# Mutations at the interface of an antibody Fv with the FAF1 UBX domain

The target was the UBX domain of human FAS-associated factor 1 (FAF1).

Target sequence: NAEPVSKLRIRTPSGEFLERRFLASNKLQIVFDFVASKGFPWDEYKLLSTFPRRDVTQLDPNKSLLEVKLFPQETLFL

Starting Fv, numbered sequentially along each chain: VH: QVQLVQSGAEVKKPGSSVKVSCKASGYTFTDYDIHWVRQAPGQGLEWMGIIILEFDKRYYNQRFKGRVTITADESTSTAYMELSSLRSEDTAVYYCARTMEGEDPIEYWGQGTLVTVSS VL: DIVMTQTPLSLSVTPGQPASISCRSSQSLLDEQGDVNLHWYLQKPGQSPQLLIYKVSNRASGVPDRFSGSGSGTDFTLKISRVEAEDVGVYYCMQVTDKQATFGQGTKLEIK

All structures and binding outcomes described here were computed predictions, not measurements.

## CDR-H2 and the light-chain loops

Step 1 combined heavy F55Y, heavy K57Y and light T97S. Heavy F55 had rested on target T50 and F77, heavy K57 on target T75 and F77, and light T97 had no stable contact. The variant was predicted to bind slightly better and became the incumbent, the design carried forward. Heavy Y55 added contact with target L48 and a backbone hydrogen bond to R11, while heavy Y57 hydrogen-bonded to target T75. Either tyrosine may have helped, but their effects were not separated.

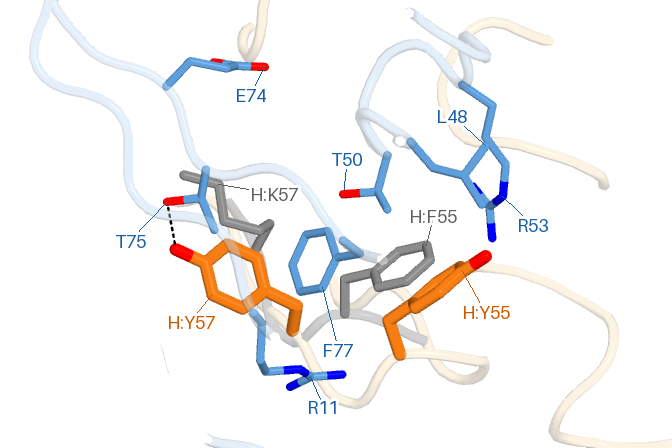
Heavy F55Y and K57Y, with old side chains in gray, new ones in orange, and target residues including R11, T50, T75 and F77 in blue. The close-ups each come from a single predicted structure, whose polar contacts are dashed; only those that persist from model to model count as bonds in the text.

Step 2 made light Q33L, where the glutamine had grazed target R54. Computed binding was about the same, and the incumbent stayed. The leucine lay more fully against R54, apparently too small a gain to matter.

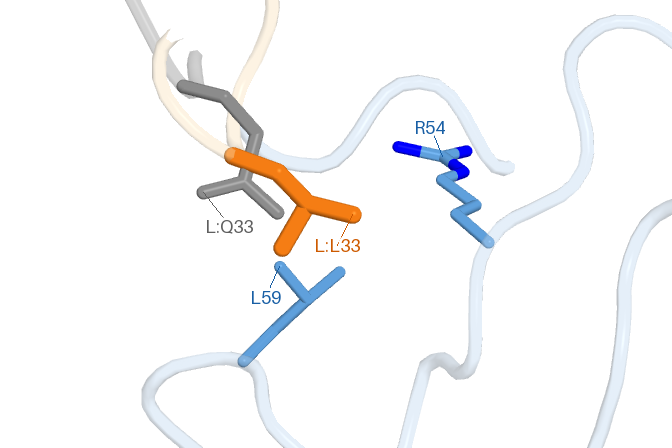
Light Q33L beside target R54 and L59.

Step 3 paired light D98N with light Q100S. The aspartate had sat near the like charge of target E74, and the glutamine had brushed target F51. The pair was computed to be neutral and was dropped. Both new residues touched the target only lightly, and removing the possible repulsion brought no evident benefit.

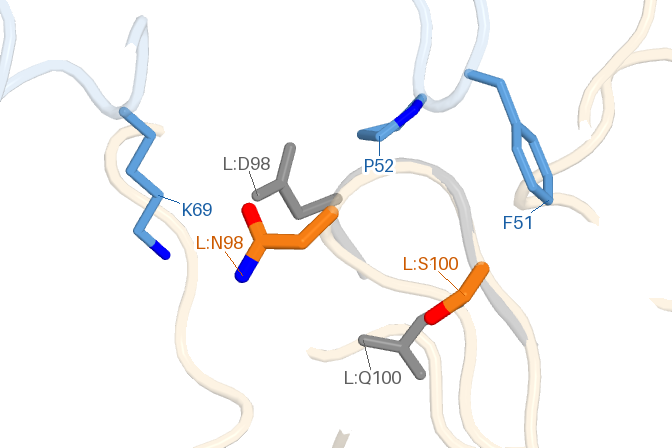
Light D98N and Q100S with target F51, P52 and K69.

## Around target T50, F51 and R53

Step 4 introduced heavy D33W, replacing a salt-bridge partner of target R53. Computed binding went down sharply, and the mutation was discarded. No reliable pose emerged, so new contacts could not be assigned. The bulky indole may have crowded the target loop.

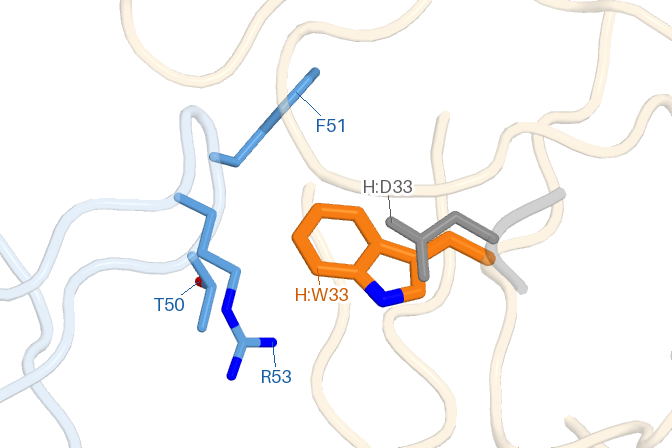
Heavy D33W near target T50, F51 and R53.

In step 5, heavy Y57L replaced a ring that lay on target T75 and F77 and hydrogen-bonded to T75. Predicted binding held level, so the tyrosine stayed. Leucine touched both residues and target T50, suggesting that nonpolar packing could serve here without the hydroxyl.

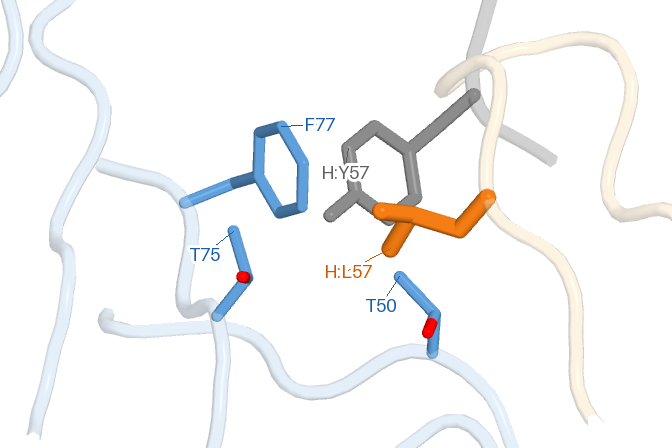
Heavy Y57L against target T50, T75 and F77.

Step 6 tested heavy I52N at a contact with target T50. Computed binding hardly moved, and the isoleucine was retained. The asparagine only skimmed target R53, while heavy Y57 and Y59 picked up packing on T50, possibly compensating. Heavy D33 lost its salt bridge, which suggested that losing this bridge did not by itself explain step 4.

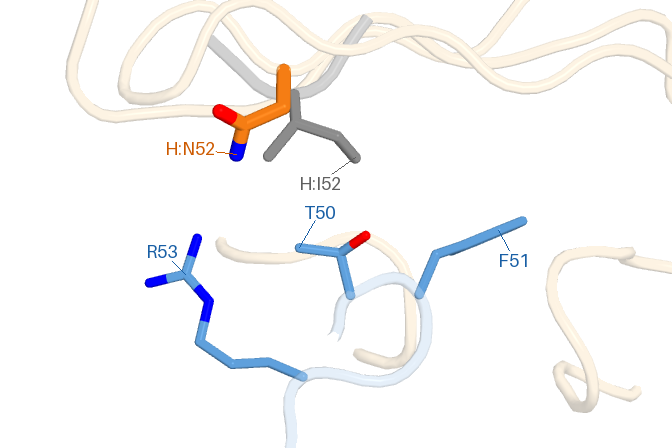
Heavy I52N with target T50, F51 and R53.

Step 7 combined heavy I50V, heavy Y55I and light A101I. Heavy I50 had pressed on target F51, light A101 had grazed it, and heavy Y55 had engaged target R11, L48, T50 and F77. The variant was predicted to bind about as well and was not kept. Heavy V50 and light I101 both met F51, and heavy I55 touched target R11, T50, T75 and F77. Heavy Y57 lost its hold on the last two, so contacts seemed merely redistributed.

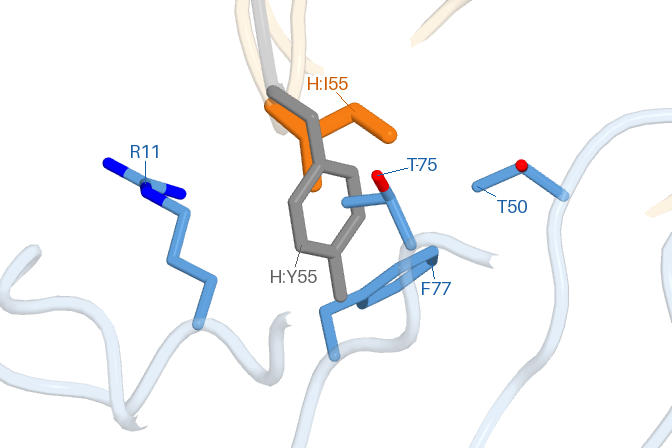
Heavy Y55I with target R11, T50, T75 and F77, the old binder overlaid on the new pose.

Step 8 made heavy Y57W, heavy Y59V and light D31Y. The two heavy-chain tyrosines had hydrogen-bonded to target T75 and T50, respectively, while light D31 had no steady partner. The set was computed to be neutral, and the incumbent stood. Both hydrogen bonds disappeared, although packing persisted. Light Y31 reached target P52 and R54 as light E32 lost its salt bridge to R54, so gains and losses may have cancelled.

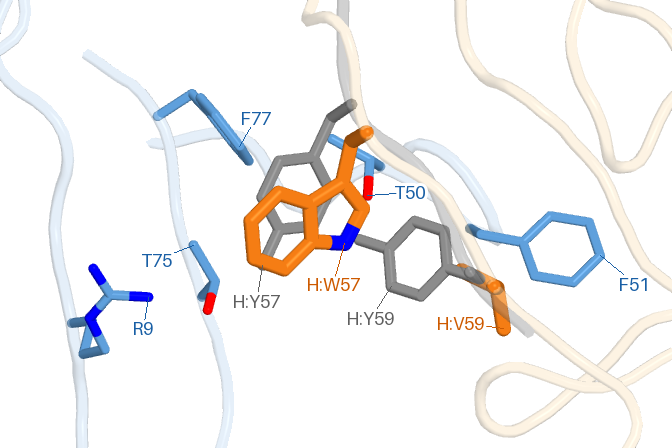
Heavy Y57W and Y59V with target T50, F51, T75 and F77.

## CDR-L3 and the heavy-chain loops

Step 9 combined heavy I52E, light D31S and light K99Y. Heavy I52 had touched target T50, and light D31 had no lasting contact. Light K99 had formed a salt bridge with target E74 and hydrogen bonds to the backbone of F51 and Q73. The variant was predicted to bind far worse and was rejected. It could not be placed reliably on the target. Losing the lysine's interactions or putting a charge beside T50 could have been responsible, but neither was isolated.

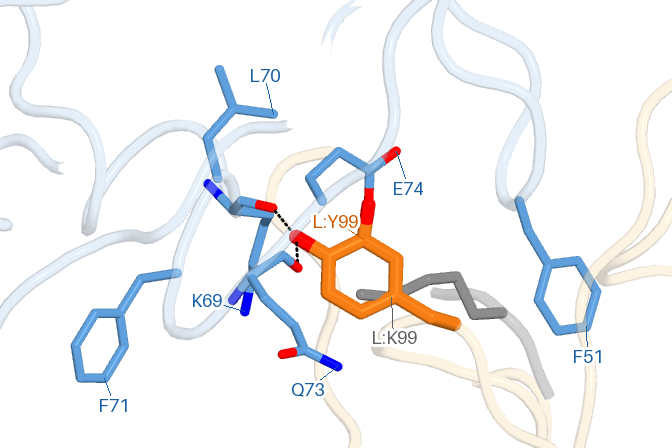
Light K99Y near target F51, Q73 and E74.

Step 10 was the reversion heavy Y55F, at a residue contacting target R11, L48, T50 and F77. Computed binding was essentially unchanged, and the tyrosine remained. Phenylalanine kept all of these contacts except L48, including the backbone hydrogen bond to R11, so the hydroxyl appeared dispensable.

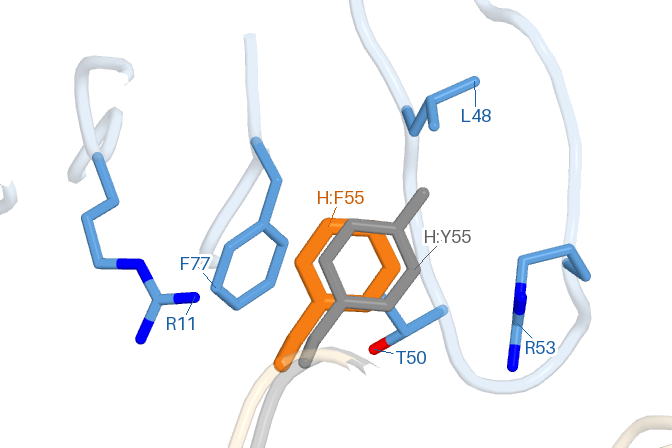
Heavy Y55F among target R11, L48, T50 and F77.

In step 11, heavy Y57A removed the ring covering target T75 and F77, along with its hydrogen bond. The mutation was computed to be unfavorable and was set aside. Alanine made only a faint contact with target T50. Since leucine had been tolerated, lost packing was the likelier cause.

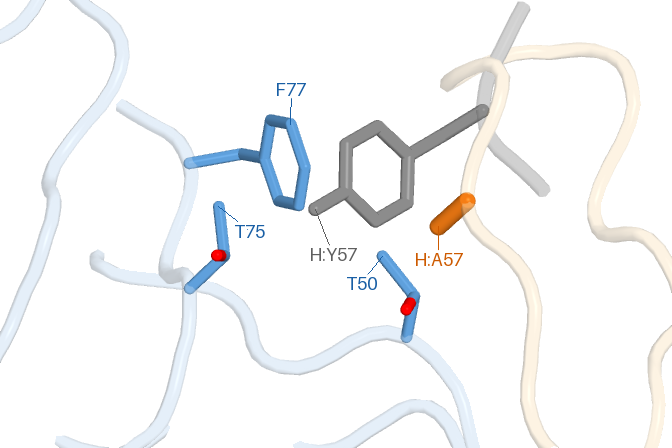
Heavy Y57A beside target T50, T75 and F77.

Step 12 tried light Q100M at the fringe of target F51. Predicted binding stayed level, and the incumbent was kept. Methionine scarcely reached F51, like glutamine and serine before it, suggesting a peripheral position.

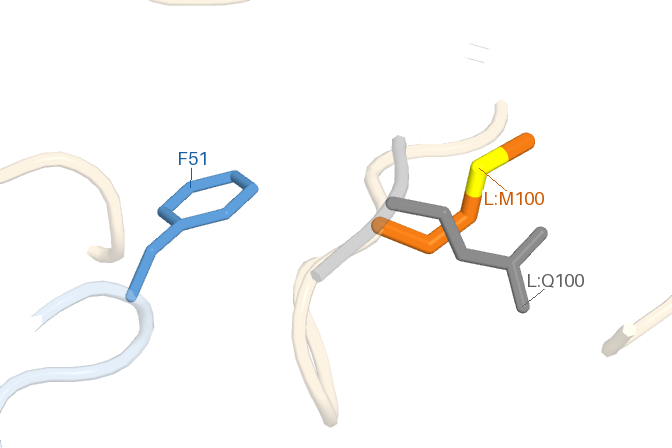
Light Q100M next to target F51.

Step 13 paired heavy Y57A with heavy P105A. The tyrosine had engaged target T75 and F77, whereas the CDR-H3 proline had no stable target contact. Computed binding went up, and this variant became the incumbent. Neither alanine made a firm contact, but CDR-H3 rearranged its interactions. Heavy D104 settled against target F51 and P52 and hydrogen-bonded to the R53 backbone, taking over from heavy E101 and E103. Because heavy Y57A alone had been unfavorable, the gain pointed to heavy P105A, which perhaps freed the loop from proline's backbone constraint.

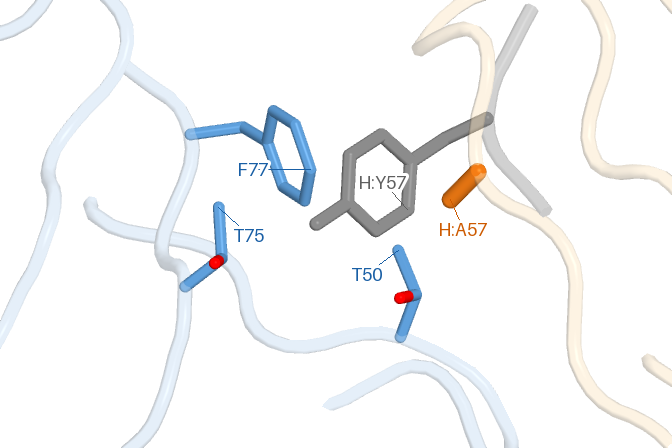
Heavy Y57A with target T50, T75 and F77.

## CDR-L1 and the surroundings of the target loop

Step 14 returned to light Q33L. In this incumbent, the glutamine had lain against target R54 and L59 and hydrogen-bonded to the D55 backbone. The mutation was computed to be favorable and was carried forward. Leucine gave up the hydrogen bond but covered target R54, Q58 and L59. The contrast with step 2 suggested that the intervening mutations had brought this partly nonpolar patch within reach.

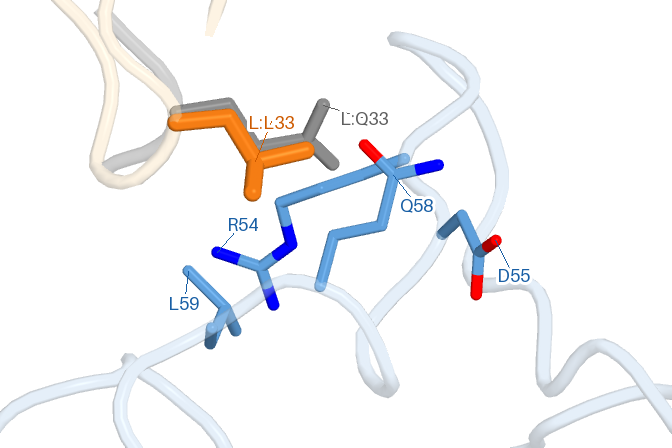
Light Q33L with target R54, D55, Q58 and L59.

Step 15 combined heavy Y55F and light L33Q. The tyrosine had rested on target T50 and F77, and the leucine on target R54, Q58 and L59. This variant was predicted to bind worse, and the incumbent stayed. Heavy F55 added contacts with target R11 and L48, while light Q33 regained its bond to target D55 but lost Q58 and L59. Given steps 10 and 14, removing the leucine was the probable cause.

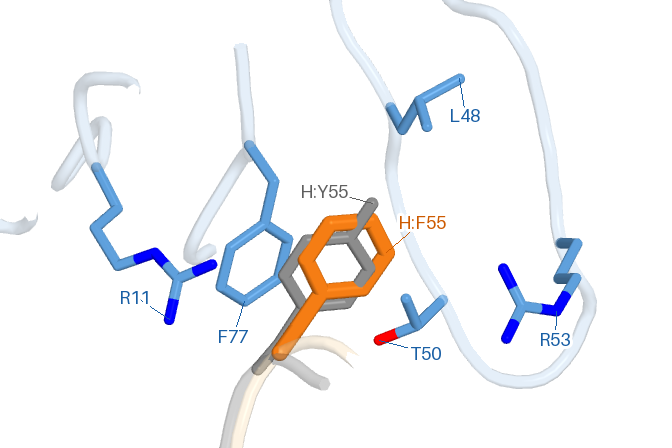
Heavy Y55F near target R11, L48, T50 and F77.

Step 16 made heavy Y59L, where the tyrosine had hydrogen-bonded to target T50 and touched F51. Computed binding showed little change, and the mutation was not adopted. Leucine preserved the F51 contact, as valine had, implying that the hydrogen bond was not essential.

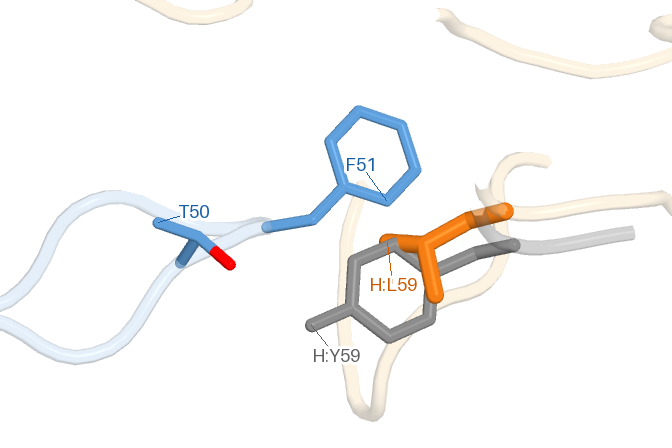
Heavy Y59L against target T50 and F51.

Step 17 combined heavy D33W, light E32D and light V96F. Heavy D33 had paired with target R53, light E32 with target R54 and K69, and light V96 had contacted target F51 and P52. The set was computed to be strongly unfavorable and was discarded. Heavy W33 lay on F51 and R53, the shorter light D32 kept its bridge to R54 but lost K69, and light F96 touched only F51. Heavy D104 lost its F51 contact, and light D98 its bridge to K69. Crowding by the large rings would agree with step 4, although no single mutation could be blamed.

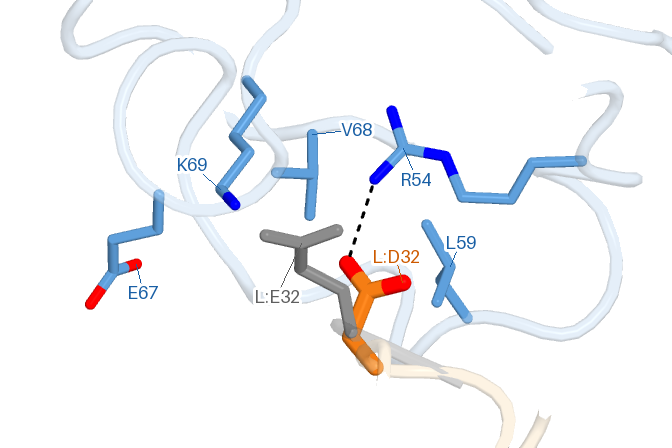
Light E32D with target R54, L59, V68 and K69.

Step 18 introduced heavy H35M, light N37M and light D98E. The histidine had contacted target F51, the asparagine had grazed target P52, and the aspartate had formed a salt bridge with target K69. Predicted binding was comparable, leaving the incumbent in place. The methionines met F51 and P52 and the glutamate kept the bridge, so the new residues seemed to fill much the same roles.

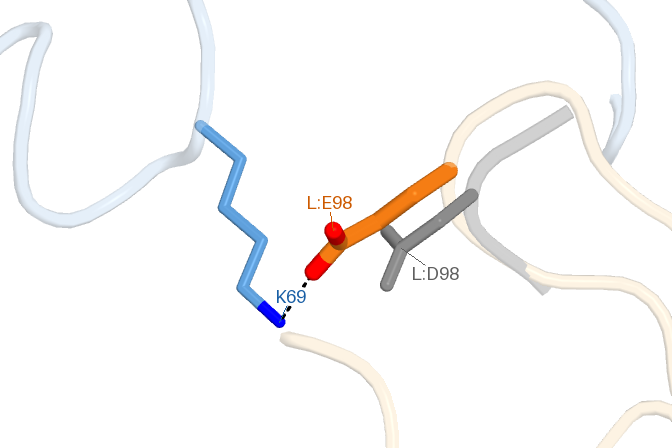
Light D98E beside target K69.

## The interface as a whole

The best design came from step 14 and differed from the start by heavy F55Y, K57A and P105A and light Q33L and T97S. It was predicted to bind far better than the starting Fv, with moderate confidence in the modelled interface.

Final Fv: VH: QVQLVQSGAEVKKPGSSVKVSCKASGYTFTDYDIHWVRQAPGQGLEWMGIIILEYDARYYNQRFKGRVTITADESTSTAYMELSSLRSEDTAVYYCARTMEGEDAIEYWGQGTLVTVSS VL: DIVMTQTPLSLSVTPGQPASISCRSSQSLLDELGDVNLHWYLQKPGQSPQLLIYKVSNRASGVPDRFSGSGSGTDFTLKISRVEAEDVGVYYCMQVSDKQATFGQGTKLEIK

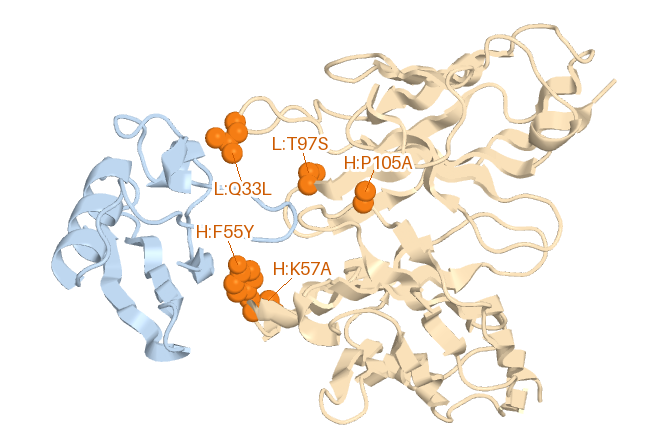
The final complex, with the target in pale blue, the binder in pale orange and side chains that differ from the start as orange spheres.

The predictions favored enclosing target F51 with heavy H35, W47, I50 and Y59 and light V96, while heavy I52 and an aromatic residue at heavy 55 covered the surface at target T50 and F77. Complementary charges surrounded this core: heavy D33 faced target R53, light E32 faced target R54 and K69, light D98 faced K69, and light K99 faced target E74. The clearest computed gains came from alanine at heavy 105, with heavy D104 meeting the target loop, and then from leucine at light 33 against target R54, Q58 and L59.

Swaps among sizeable hydrophobic residues at heavy 55, 57 and 59 made little predicted difference, although alanine at heavy 57 was unfavorable while heavy P105 remained. The predictions argued against tryptophan at heavy 33. Less certainly, because these mutations came only in combinations, they also favored keeping light K99 and E32 and avoiding an acid at heavy 52 or a large ring at light 96.